# Side-chain substitutions in a nanobody directed against Cmr5

A helical protein surface that mixes hydrophobic and charged side chains poses a double problem: a binder must cover the nonpolar groups closely without depriving their polar neighbours of partners. The site studied here, on the CRISPR type III-B/RAMP module-associated protein Cmr5 from Halanaerobiales, was of this kind. All structures and binding effects described below were predicted by computation, and none was measured in the laboratory.

The target sequence was: MENKNVSLQISAYSYKCITEISDKKYKAKYKTIAKKLGQMILKNGLIQTLVFLHSKNKDEHKQLIKHLVKWWEKTSRLDGSLVTKEIDYEDEEMSTANQKALEKVTQLSSKNYKLYTKESLKLSIWLARLADGMIADEE

The starting binder was a 116-residue nanobody (VHH): QVQLQESGGGLVQAGGSLRLSCVASGRISSNTVLVWFRQAPGKERKFVAAILLSLPRYAESVKGRFTISRDNAKNTVHLQMNSLKPEDTAVYYCHSLDLDTWPKYWGKGTQVTVSS

Predicted complex (target, then binder):
Amino acid sequence: MENKNVSLQISAYSYKCITEISDKKYKAKYKTIAKKLGQMILKNGLIQTLVFLHSKNKDEHKQLIKHLVKWWEKTSRLDGSLVTKEIDYEDEEMSTANQKALEKVTQLSSKNYKLYTKESLKLSIWLARLADGMIADEE
Amino acid sequence: QVQLQESGGGLVQAGGSLRLSCVASGRISSNTVLVWFRQAPGKERKFVAAILLSLPRYAESVKGRFTISRDNAKNTVHLQMNSLKPEDTAVYYCHSLDLDTWPKYWGKGTQVTVSS
């Protein structure tokens, strides 16, 4: 019961993320980086991946970080407040909010960091597959 | 194997309405995203609307004018298009994405022409 509800949470969330960006100019670039996200996390870790995305700081990178942060807030498998408590994407510039999230991730305990990494990997699979299925490639 | 068939396209005056339908000839699970895309001549295919379960989502250009709905008993998705504009002229394609097994299917499209 809990496992099926959690799977539906992540699929519904990922669907929202992909439809949100499907009419944006940067949709194809988002698809490209979303499909690489899981490998980047596995190879370099969550912190290094976030640093890379934030250093690039184009619309697709900013949106992908936001999608990760909002998933940490939403999922029942994490205490998302450890990172998201003082972040408000509605009142703040996206780059500023993303910087705060990255700073909070660096302060996570080893146990919580592993949980956030595991959740980010799970989300990366769904974002990659939905982007592949719903967003056309650039010609 | 799923086949998708669109219907309901045609010629309509600006401000008018059309209702598109897409019927699937195979099993579509509840965990399937159903999507409408459109493509005007010489343009790239663009997202219009999608539905997963009871969760509709829309491109900004059609929000408030178009409504997507799903009839699971009939394996059908509908796109109610109101307040049509010449800019809505396109071939409309039905698309399905099964989130459990990830096959993708496309319909052949139905022409919508909105005259001014």
């Amino acid at each position: 019961m809990e496992n099926k509800n959690v799977s539906l949470q992540i699929s519904a969330y990922s669907y929202k993320c992909i439809t949100e960006i499907s009419d944006k100019k940067y949709k194809a670039k988002y698809k490209t980086i979303a499909k690489k996200l899981g490998q980047m996390i596995l190879k370099n870790g969550l912190i290094q991946t976030l640093v890379f995305l934030h250093s690039k700081n184009k619309d697709e990178h900013k949106q992908l970080i936001k999608h990760l942060v909002k998933w940490w807030e939403k999922t029942s498998r994490l205490d998302g407040s450890l990172v998201t408590k003082e972040i408000d994407y509605e009142d703040e510039e996206m780059s500023t909010a993303n910087q705060k999230a990255l700073e909070k991730v660096t302060q996570l305990s080893s146990k919580n960091y592993k949980l956030y990494t595991k959740e980010s990997l799970k989300l990366s699979i769904w974002l990659a597959r939905l982007a592949d299925g719903m967003i056309a490639d650039e010609e | 194997q799923v086949q998708l068939q669109e219907s309901g396209g045609g010629l309509v005056q600006a401000g008018g309405s059309l209702r598109l339908s897409c019927v699937a000839s195979g099993r579509i699970s509840s965990n399937t995203v159903l999507v409408w895309f459109r493509q005007a001549p010489g343009k790239e295919r663009k997202f219009v609307a999608a539905i997963l379960l009871s969760l509709p989502r829309y491109a900004e250009s059609v929000k408030g004018r178009f409504t997507i709905s799903r009839d699971n008993a009939k394996n059908t998705v509908h796109l109610q298009m109101n307040s049509l504009k010449p800019e809505d002229t396109a071939v409309y394609y039905c698309h399905s994405l099964d989130l459990d097994t990830w096959p993708k299917y496309w319909g052949k499209g139905t022409q919508v022409t909105v005259s001014s």

Residues were numbered sequentially along each chain, not by an antibody convention. In the starting model, the binder's CDR2 loop lay against the target helix bearing Tyr15, Lys16 and Thr19, while CDR3 met the helical stretch from target Trp126 to Met134. Each mutant was made from, and compared with, the best design so far, termed the baseline.

## Leu55Glu and Trp102Gln

Following Leu55Glu and Trp102Gln, predicted binding to the target was greatly reduced. In the binder, CDR2 Leu55 had hydrogen-bonded through its backbone to target Tyr15, and CDR3 Trp102 had rested against target Trp126, Arg129 and Leu130. The mutant could not be placed reliably on the target. Exchanging hydrophobic side chains for polar ones plausibly cost nonpolar burial, although the two effects could not be separated.

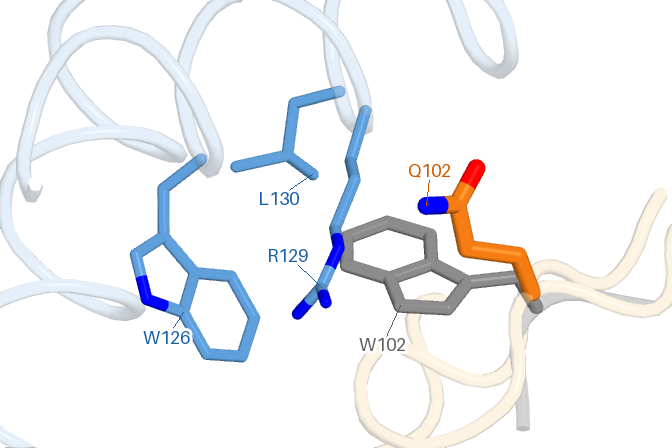
Trp102Gln beside target Trp126, Arg129 and Leu130, with the old side chain in gray, the new one in orange and target residues in blue. Here and below, any dashes link polar atoms that lie close in one sampled model; the text goes by what most predictions agree on, which may be fewer bonds.

## Val33Ile and Arg57Gln

After Val33Ile and Arg57Gln, the binder was expected to bind far more loosely. Its CDR1 Val33 had touched target Tyr15 and Met134, while CDR2 Arg57 had lain along target Tyr15, Lys16 and Thr19, hydrogen-bonding to the threonine. No dependable complex emerged. Glutamine can also donate hydrogen bonds, but it is shorter and uncharged, and may have been unable to reproduce that arrangement.

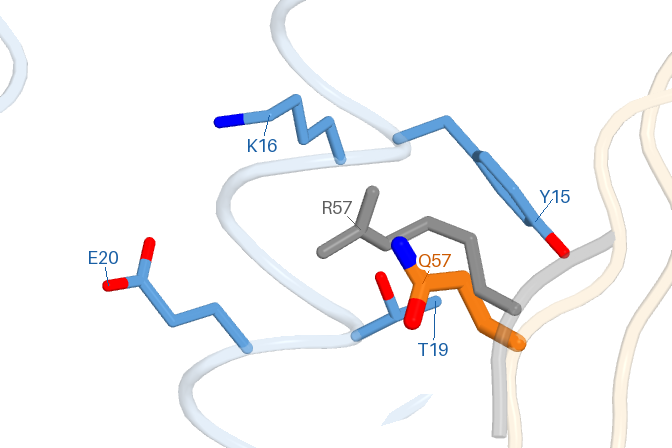
Arg57Gln with target Tyr15, Lys16, Thr19 and Glu20.

## Val33Ile

Adding Val33Ile alone was predicted to make binding tighter, and this mutant became the baseline. Like valine, isoleucine packed against target Tyr15 and Met134, and its extra carbon probably filled the space there more completely while preserving the β-branched shape. Since the preceding mutant differed from this one only by Arg57Gln, its large loss could be attributed to that substitution.

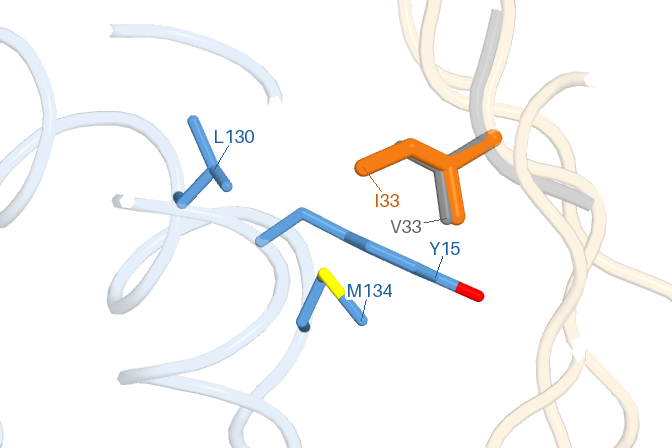
Val33Ile with target Tyr15, Leu130 and Met134.

## Ala59Met and Leu99Ala

For Ala59Met and Leu99Ala, the model indicated severely impaired binding. The binder's CDR2 Ala59 had sat against target Asp23, a loop residue, and CDR3 Leu99 against target Trp126. The mutant's position was uncertain. Methionine may have crowded the loop, or alanine may have left a gap beside the indole ring.

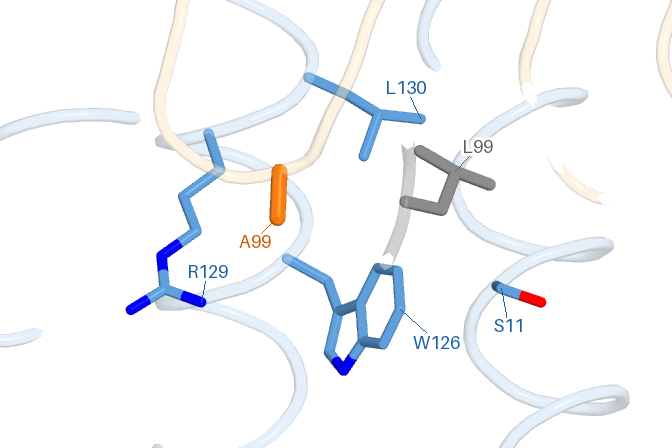
Leu99Ala, superimposed on the baseline pose, with target Ser11, Trp126, Arg129 and Leu130.

## Asn31Gly and Trp102Met

The Asn31Gly and Trp102Met mutant looked, in the prediction, like a worse binder than the baseline. CDR1 position 31 made no persistent target contact with either residue. At binder position 102, methionine kept the contact with target Arg129 but lost those with Trp126 and Leu130. A narrow, flexible chain probably covered this patch less well than an indole, although glycine might also have loosened CDR1.

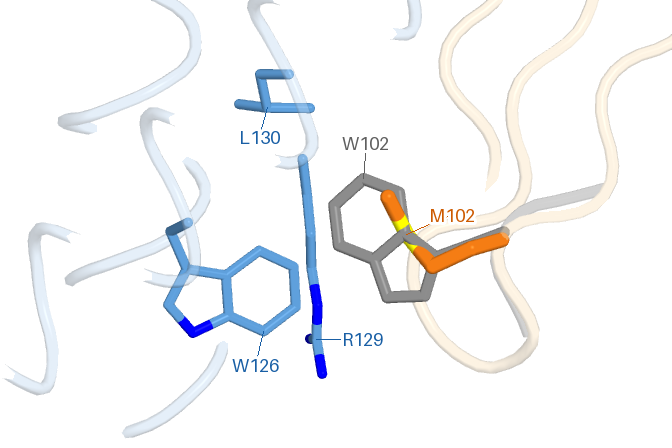
Trp102Met with target Trp126, Arg129 and Leu130.

## Ile51Leu and Arg57Tyr

Following Ile51Leu and Arg57Tyr, computed binding fell sharply. Binder Ile51, in CDR2, had formed a backbone hydrogen bond to target Tyr15, and Arg57 had run along the same helix to Thr19. No credible bound arrangement remained. A rigid phenol may have fitted poorly where flexible arginine had lain, while leucine's different branching could have shifted the backbone.

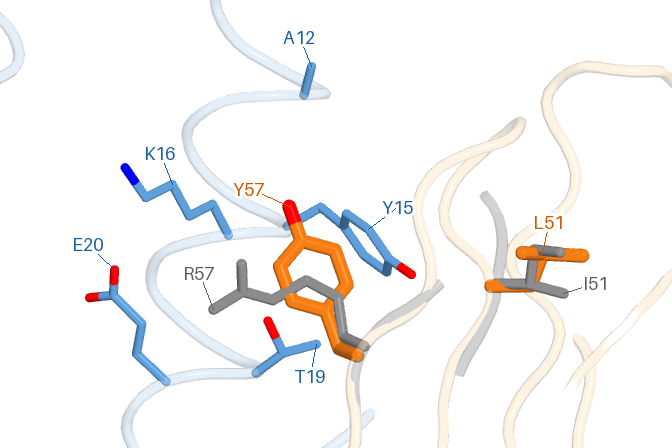
Arg57Tyr and Ile51Leu, superimposed on the baseline pose, with target Ala12, Tyr15, Lys16, Thr19 and Glu20.

## Leu53Arg and Leu55Gln

After Leu53Arg and Leu55Gln, the binder was predicted to bind more tightly, and both CDR2 substitutions were carried forward. Leu53 had made no lasting contact, whereas arginine brushed target Leu8, Ser11 and Ala12. Binder Gln55 preserved the backbone hydrogen bond to target Tyr15. Arginine's reach, or the better hydration of polar groups at the interface edge, may have helped, but neither substitution was tested alone.

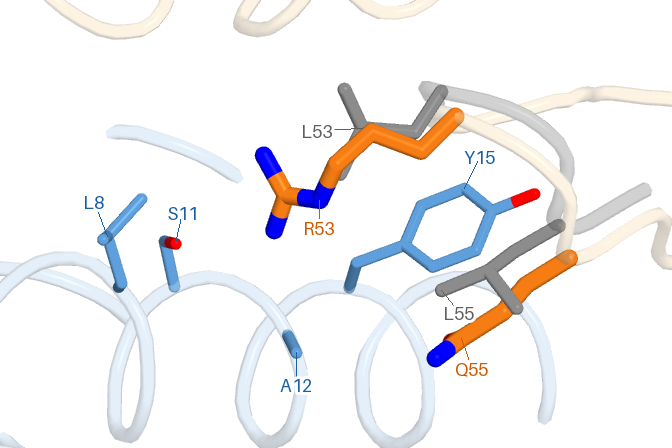
Leu55Gln and Leu53Arg with target Leu8, Ser11, Ala12 and Tyr15.

## Leu52Ile and Leu99Ile

Adding Leu52Ile and Leu99Ile was expected to make binding much weaker. The binder's CDR2 Leu52 had engaged target Tyr15 through both packing and a backbone hydrogen bond, and Leu99 had lain against target Trp126 and Leu130. The mutant had no well-defined binding mode. Because leucine and isoleucine are isomers, the loss suggested sensitivity to shape at one or both positions.

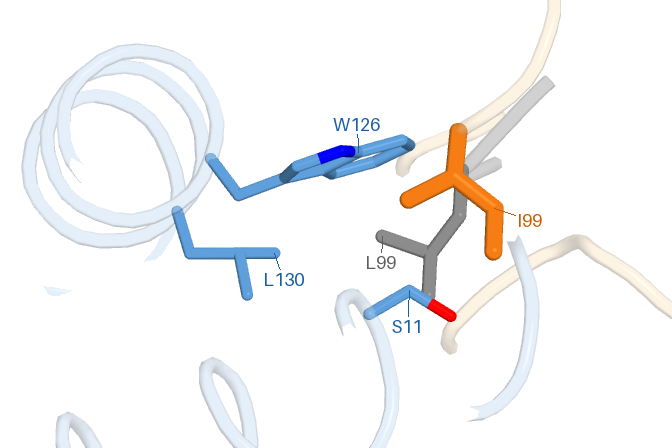
Leu99Ile with target Ser11, Trp126 and Leu130.

## Ile33Tyr and Ile51Leu

Modelling of Ile33Tyr and Ile51Leu gave strongly impaired binding. Binder Ile33 had fitted against target Tyr15 and Met134, and the Ile51 backbone had bonded to that same tyrosine. The new contacts could not be established. An aromatic ring was perhaps too large for position 33, although Ile51Leu, also present in an earlier loss, could have been responsible.

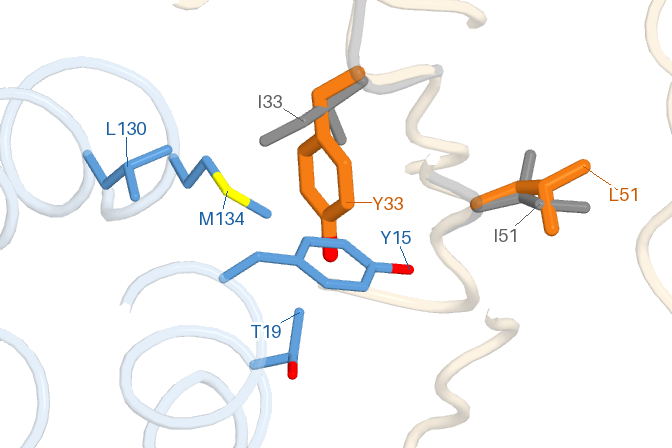
Ile33Tyr and Ile51Leu, superimposed on the baseline pose, with target Tyr15, Thr19, Leu130 and Met134.

## Arg53Asp and Arg57Asn

Following Arg53Asp and Arg57Asn, predicted binding was greatly diminished. Binder Arg53 had grazed target Leu8, Ser11 and Ala12, and Arg57 had spanned target Tyr15, Lys16 and Thr19. No trustworthy complex was obtained. The shorter replacements may have failed to reach the helix, and the loss of positive charge may have been unfavourable near target Glu20.

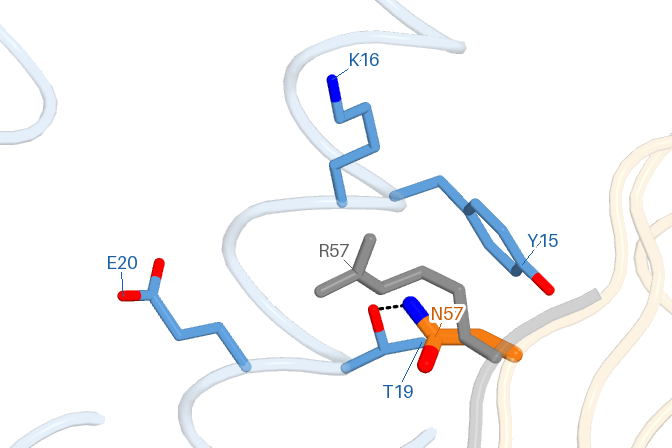
Arg57Asn with target Tyr15, Lys16, Thr19 and Glu20.

## Ile33Val and Arg53Leu

After Ile33Val and Arg53Leu, which restored the starting residues, the binder was computed to bind far more loosely. Valine still met target Tyr15 and Met134, but leucine gave up arginine's light contacts with target Leu8, Ser11 and Ala12. The direction agreed with the earlier gains, although such modest contact changes did not explain the size of the loss.

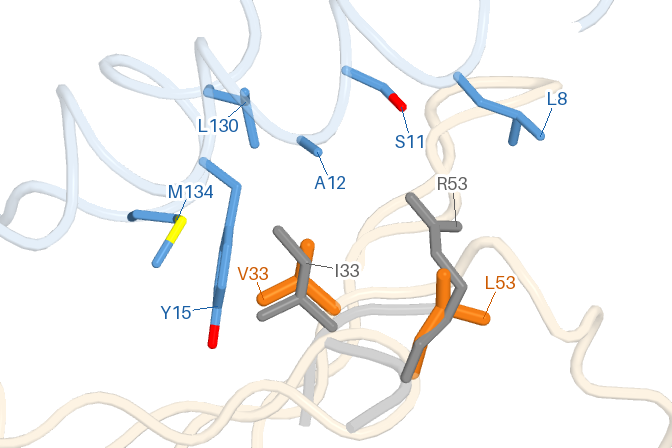
Ile33Val and Arg53Leu with target Leu8, Ser11, Ala12, Tyr15, Leu130 and Met134.

## Pro56Ala and Pro103Ala

Adding Pro56Ala and Pro103Ala was predicted to tighten binding, and both entered the baseline. CDR2 position 56 only skimmed target Tyr15 before and after, and CDR3 position 103 had no stable contact in either form. Elsewhere, binder Leu97 gained packing against target Met134. Proline restricts backbone geometry, so removing one or both rings may have allowed the loops to settle more closely.

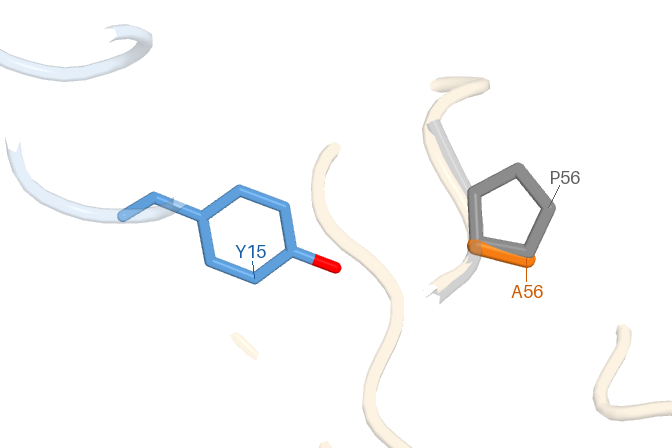
Pro56Ala with target Tyr15.

## Leu52Phe and Leu99Phe

For Leu52Phe and Leu99Phe, the calculation pointed to heavily impaired binding. Binder Leu52 had adjoined target Tyr15, and Leu99 had adjoined target Trp126 and Leu130. The mutant found no convincing placement. Phenylalanine retained hydrophobicity, but its broad, flat ring probably did not fit at one or both sites.

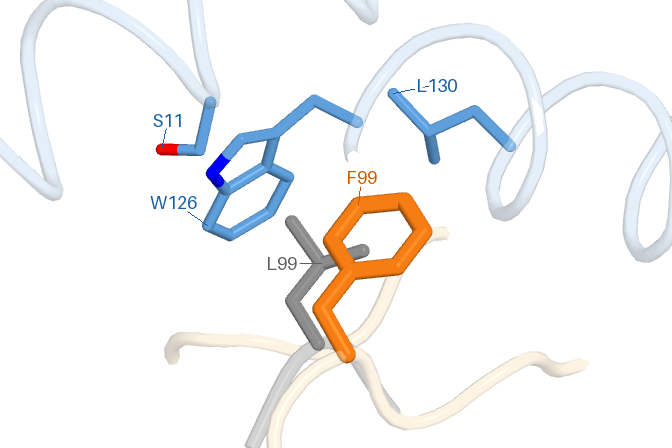
Leu99Phe, superimposed on the baseline pose, with target Ser11, Trp126 and Leu130.

## Arg57Phe and Trp102Met

The Arg57Phe and Trp102Met mutant was modelled as a far worse binder than the baseline. Its bound geometry was unresolved, but a phenylalanine side chain could not have supplied arginine's hydrogen bond to target Thr19. Methionine at binder position 102 had previously lost contact with target Trp126 and Leu130, so both sides of the interface may have suffered.

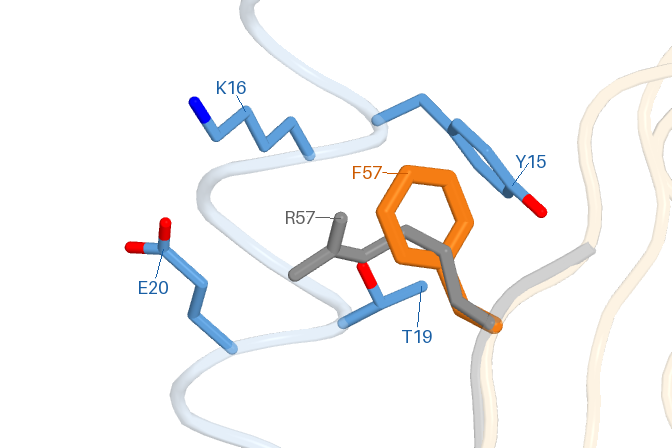
Arg57Phe, superimposed on the baseline pose, with target Tyr15, Lys16, Thr19 and Glu20.

## Ile51Leu and Leu99Trp

Following Ile51Leu and Leu99Trp, modelled binding dropped steeply. Without a reliable complex, neither the backbone bond from binder position 51 to target Tyr15 nor the packing of position 99 against target Trp126 and Leu130 could be confirmed. Tryptophan may have overfilled the space that leucine had occupied, though Ile51Leu again confounded the interpretation.

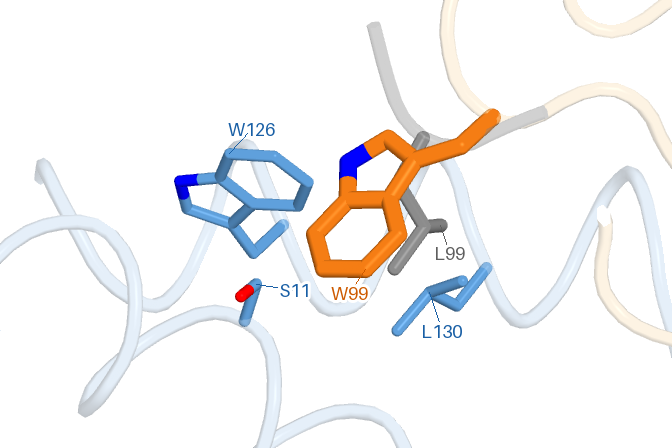
Leu99Trp with target Ser11, Trp126 and Leu130.

## Leu52Phe and Leu99Tyr

After Leu52Phe and Leu99Tyr, the binder was expected to hold the target much more loosely. The leucines had covered target Tyr15 and the Trp126–Leu130 patch, respectively, and no clear arrangement replaced these contacts. Aromatic bulk was again a plausible cause, possibly compounded by the cost of burying a hydroxyl group against a nonpolar surface.

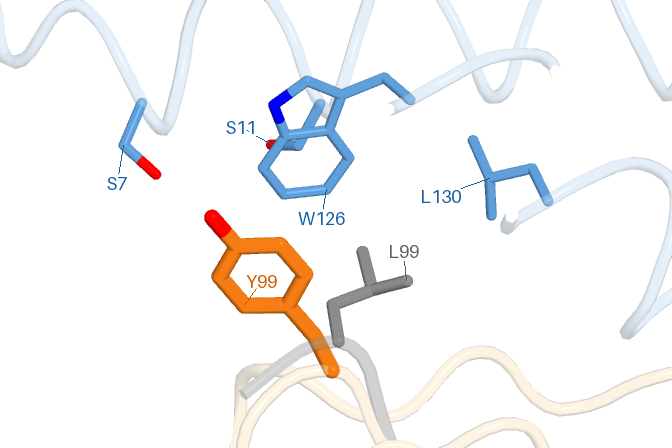
Leu99Tyr, superimposed on the baseline pose, with target Ser7, Ser11, Trp126 and Leu130.

## Arg57Leu and Trp102Met

Adding Arg57Leu and Trp102Met was predicted to weaken binding greatly, and the binder's orientation became uncertain. Leucine offered hydrocarbon surface but lacked arginine's length, charge and capacity to hydrogen-bond to target Thr19. Methionine, as before, was probably a poor substitute for the indole that had covered target Trp126, Arg129 and Leu130.

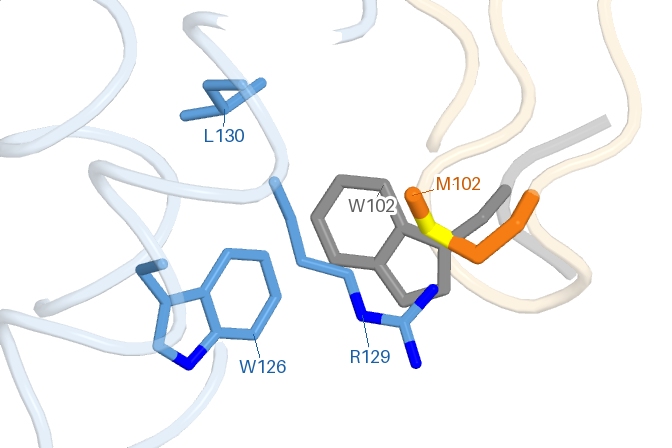
Trp102Met, superimposed on the baseline pose, with target Trp126, Arg129 and Leu130.

## Ser30Ile and Gln55Leu

For Ser30Ile and Gln55Leu, the model indicated essentially unaltered binding, and the baseline was retained. CDR1 position 30 had no consistent target contact before or after. Binder Leu55 kept the backbone hydrogen bond to target Tyr15 and added packing against it, but binder Leu97 lost its contact with target Met134. These changes may have offset one another.

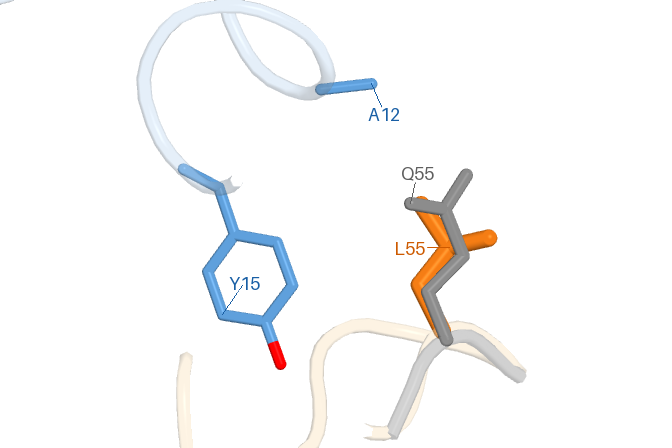
Gln55Leu with target Ala12 and Tyr15.

## The resulting design and the preferences of the site

The best design carried Val33Ile, Leu53Arg, Leu55Gln, Pro56Ala and Pro103Ala. It was predicted to bind far better than the starting nanobody, and its interface was modelled with confidence.

Its sequence was: QVQLQESGGGLVQAGGSLRLSCVASGRISSNTILVWFRQAPGKERKFVAAILRSQARYAESVKGRFTISRDNAKNTVHLQMNSLKPEDTAVYYCHSLDLDTWAKYWGKGTQVTVSS

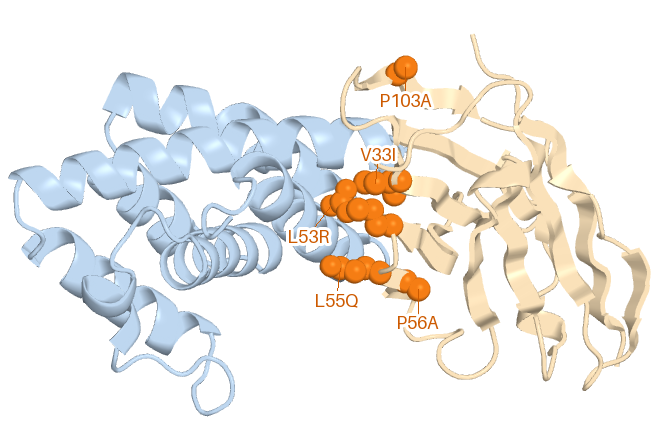
The whole final complex, with the target in pale blue, the binder in pale orange and the side chains that differ from the start as orange spheres.

The predictions favoured a binder that enclosed target Tyr15 with aliphatic side chains and hydrogen-bonded to it through the backbone of binder residues 50, 51, 52 and 55. Isoleucine was preferred to valine at position 33, and long, cationic Arg57 suited the helix around target Thr19. In CDR3, they favoured leucine at 99 against target Trp126 and Leu130, and a broad indole at 102 that also covered target Arg129.

Other binder contacts were present but untested by substitution: Phe47 packed against target Thr19 and Ser22, Leu97 against target Gly133 and Met134, and Glu44 and Lys104 formed salt bridges with target Lys27 and Asp132, respectively. At the binder's periphery, Arg53 with Gln55, and Ala56 with Ala103, were favoured as pairs, although position 55 also appeared to accept leucine.

The clearest change to avoid was replacement of binder Arg57. Mutants that altered Ile51, Leu52, Ala59, Leu99 or Trp102, or placed tyrosine at 33, also fared poorly, though always with a second substitution present. Overall, the predictions favoured preserving the shape of the hydrophobic contacts, enlarging them only slightly, and seeking further gains at the edge of the interface.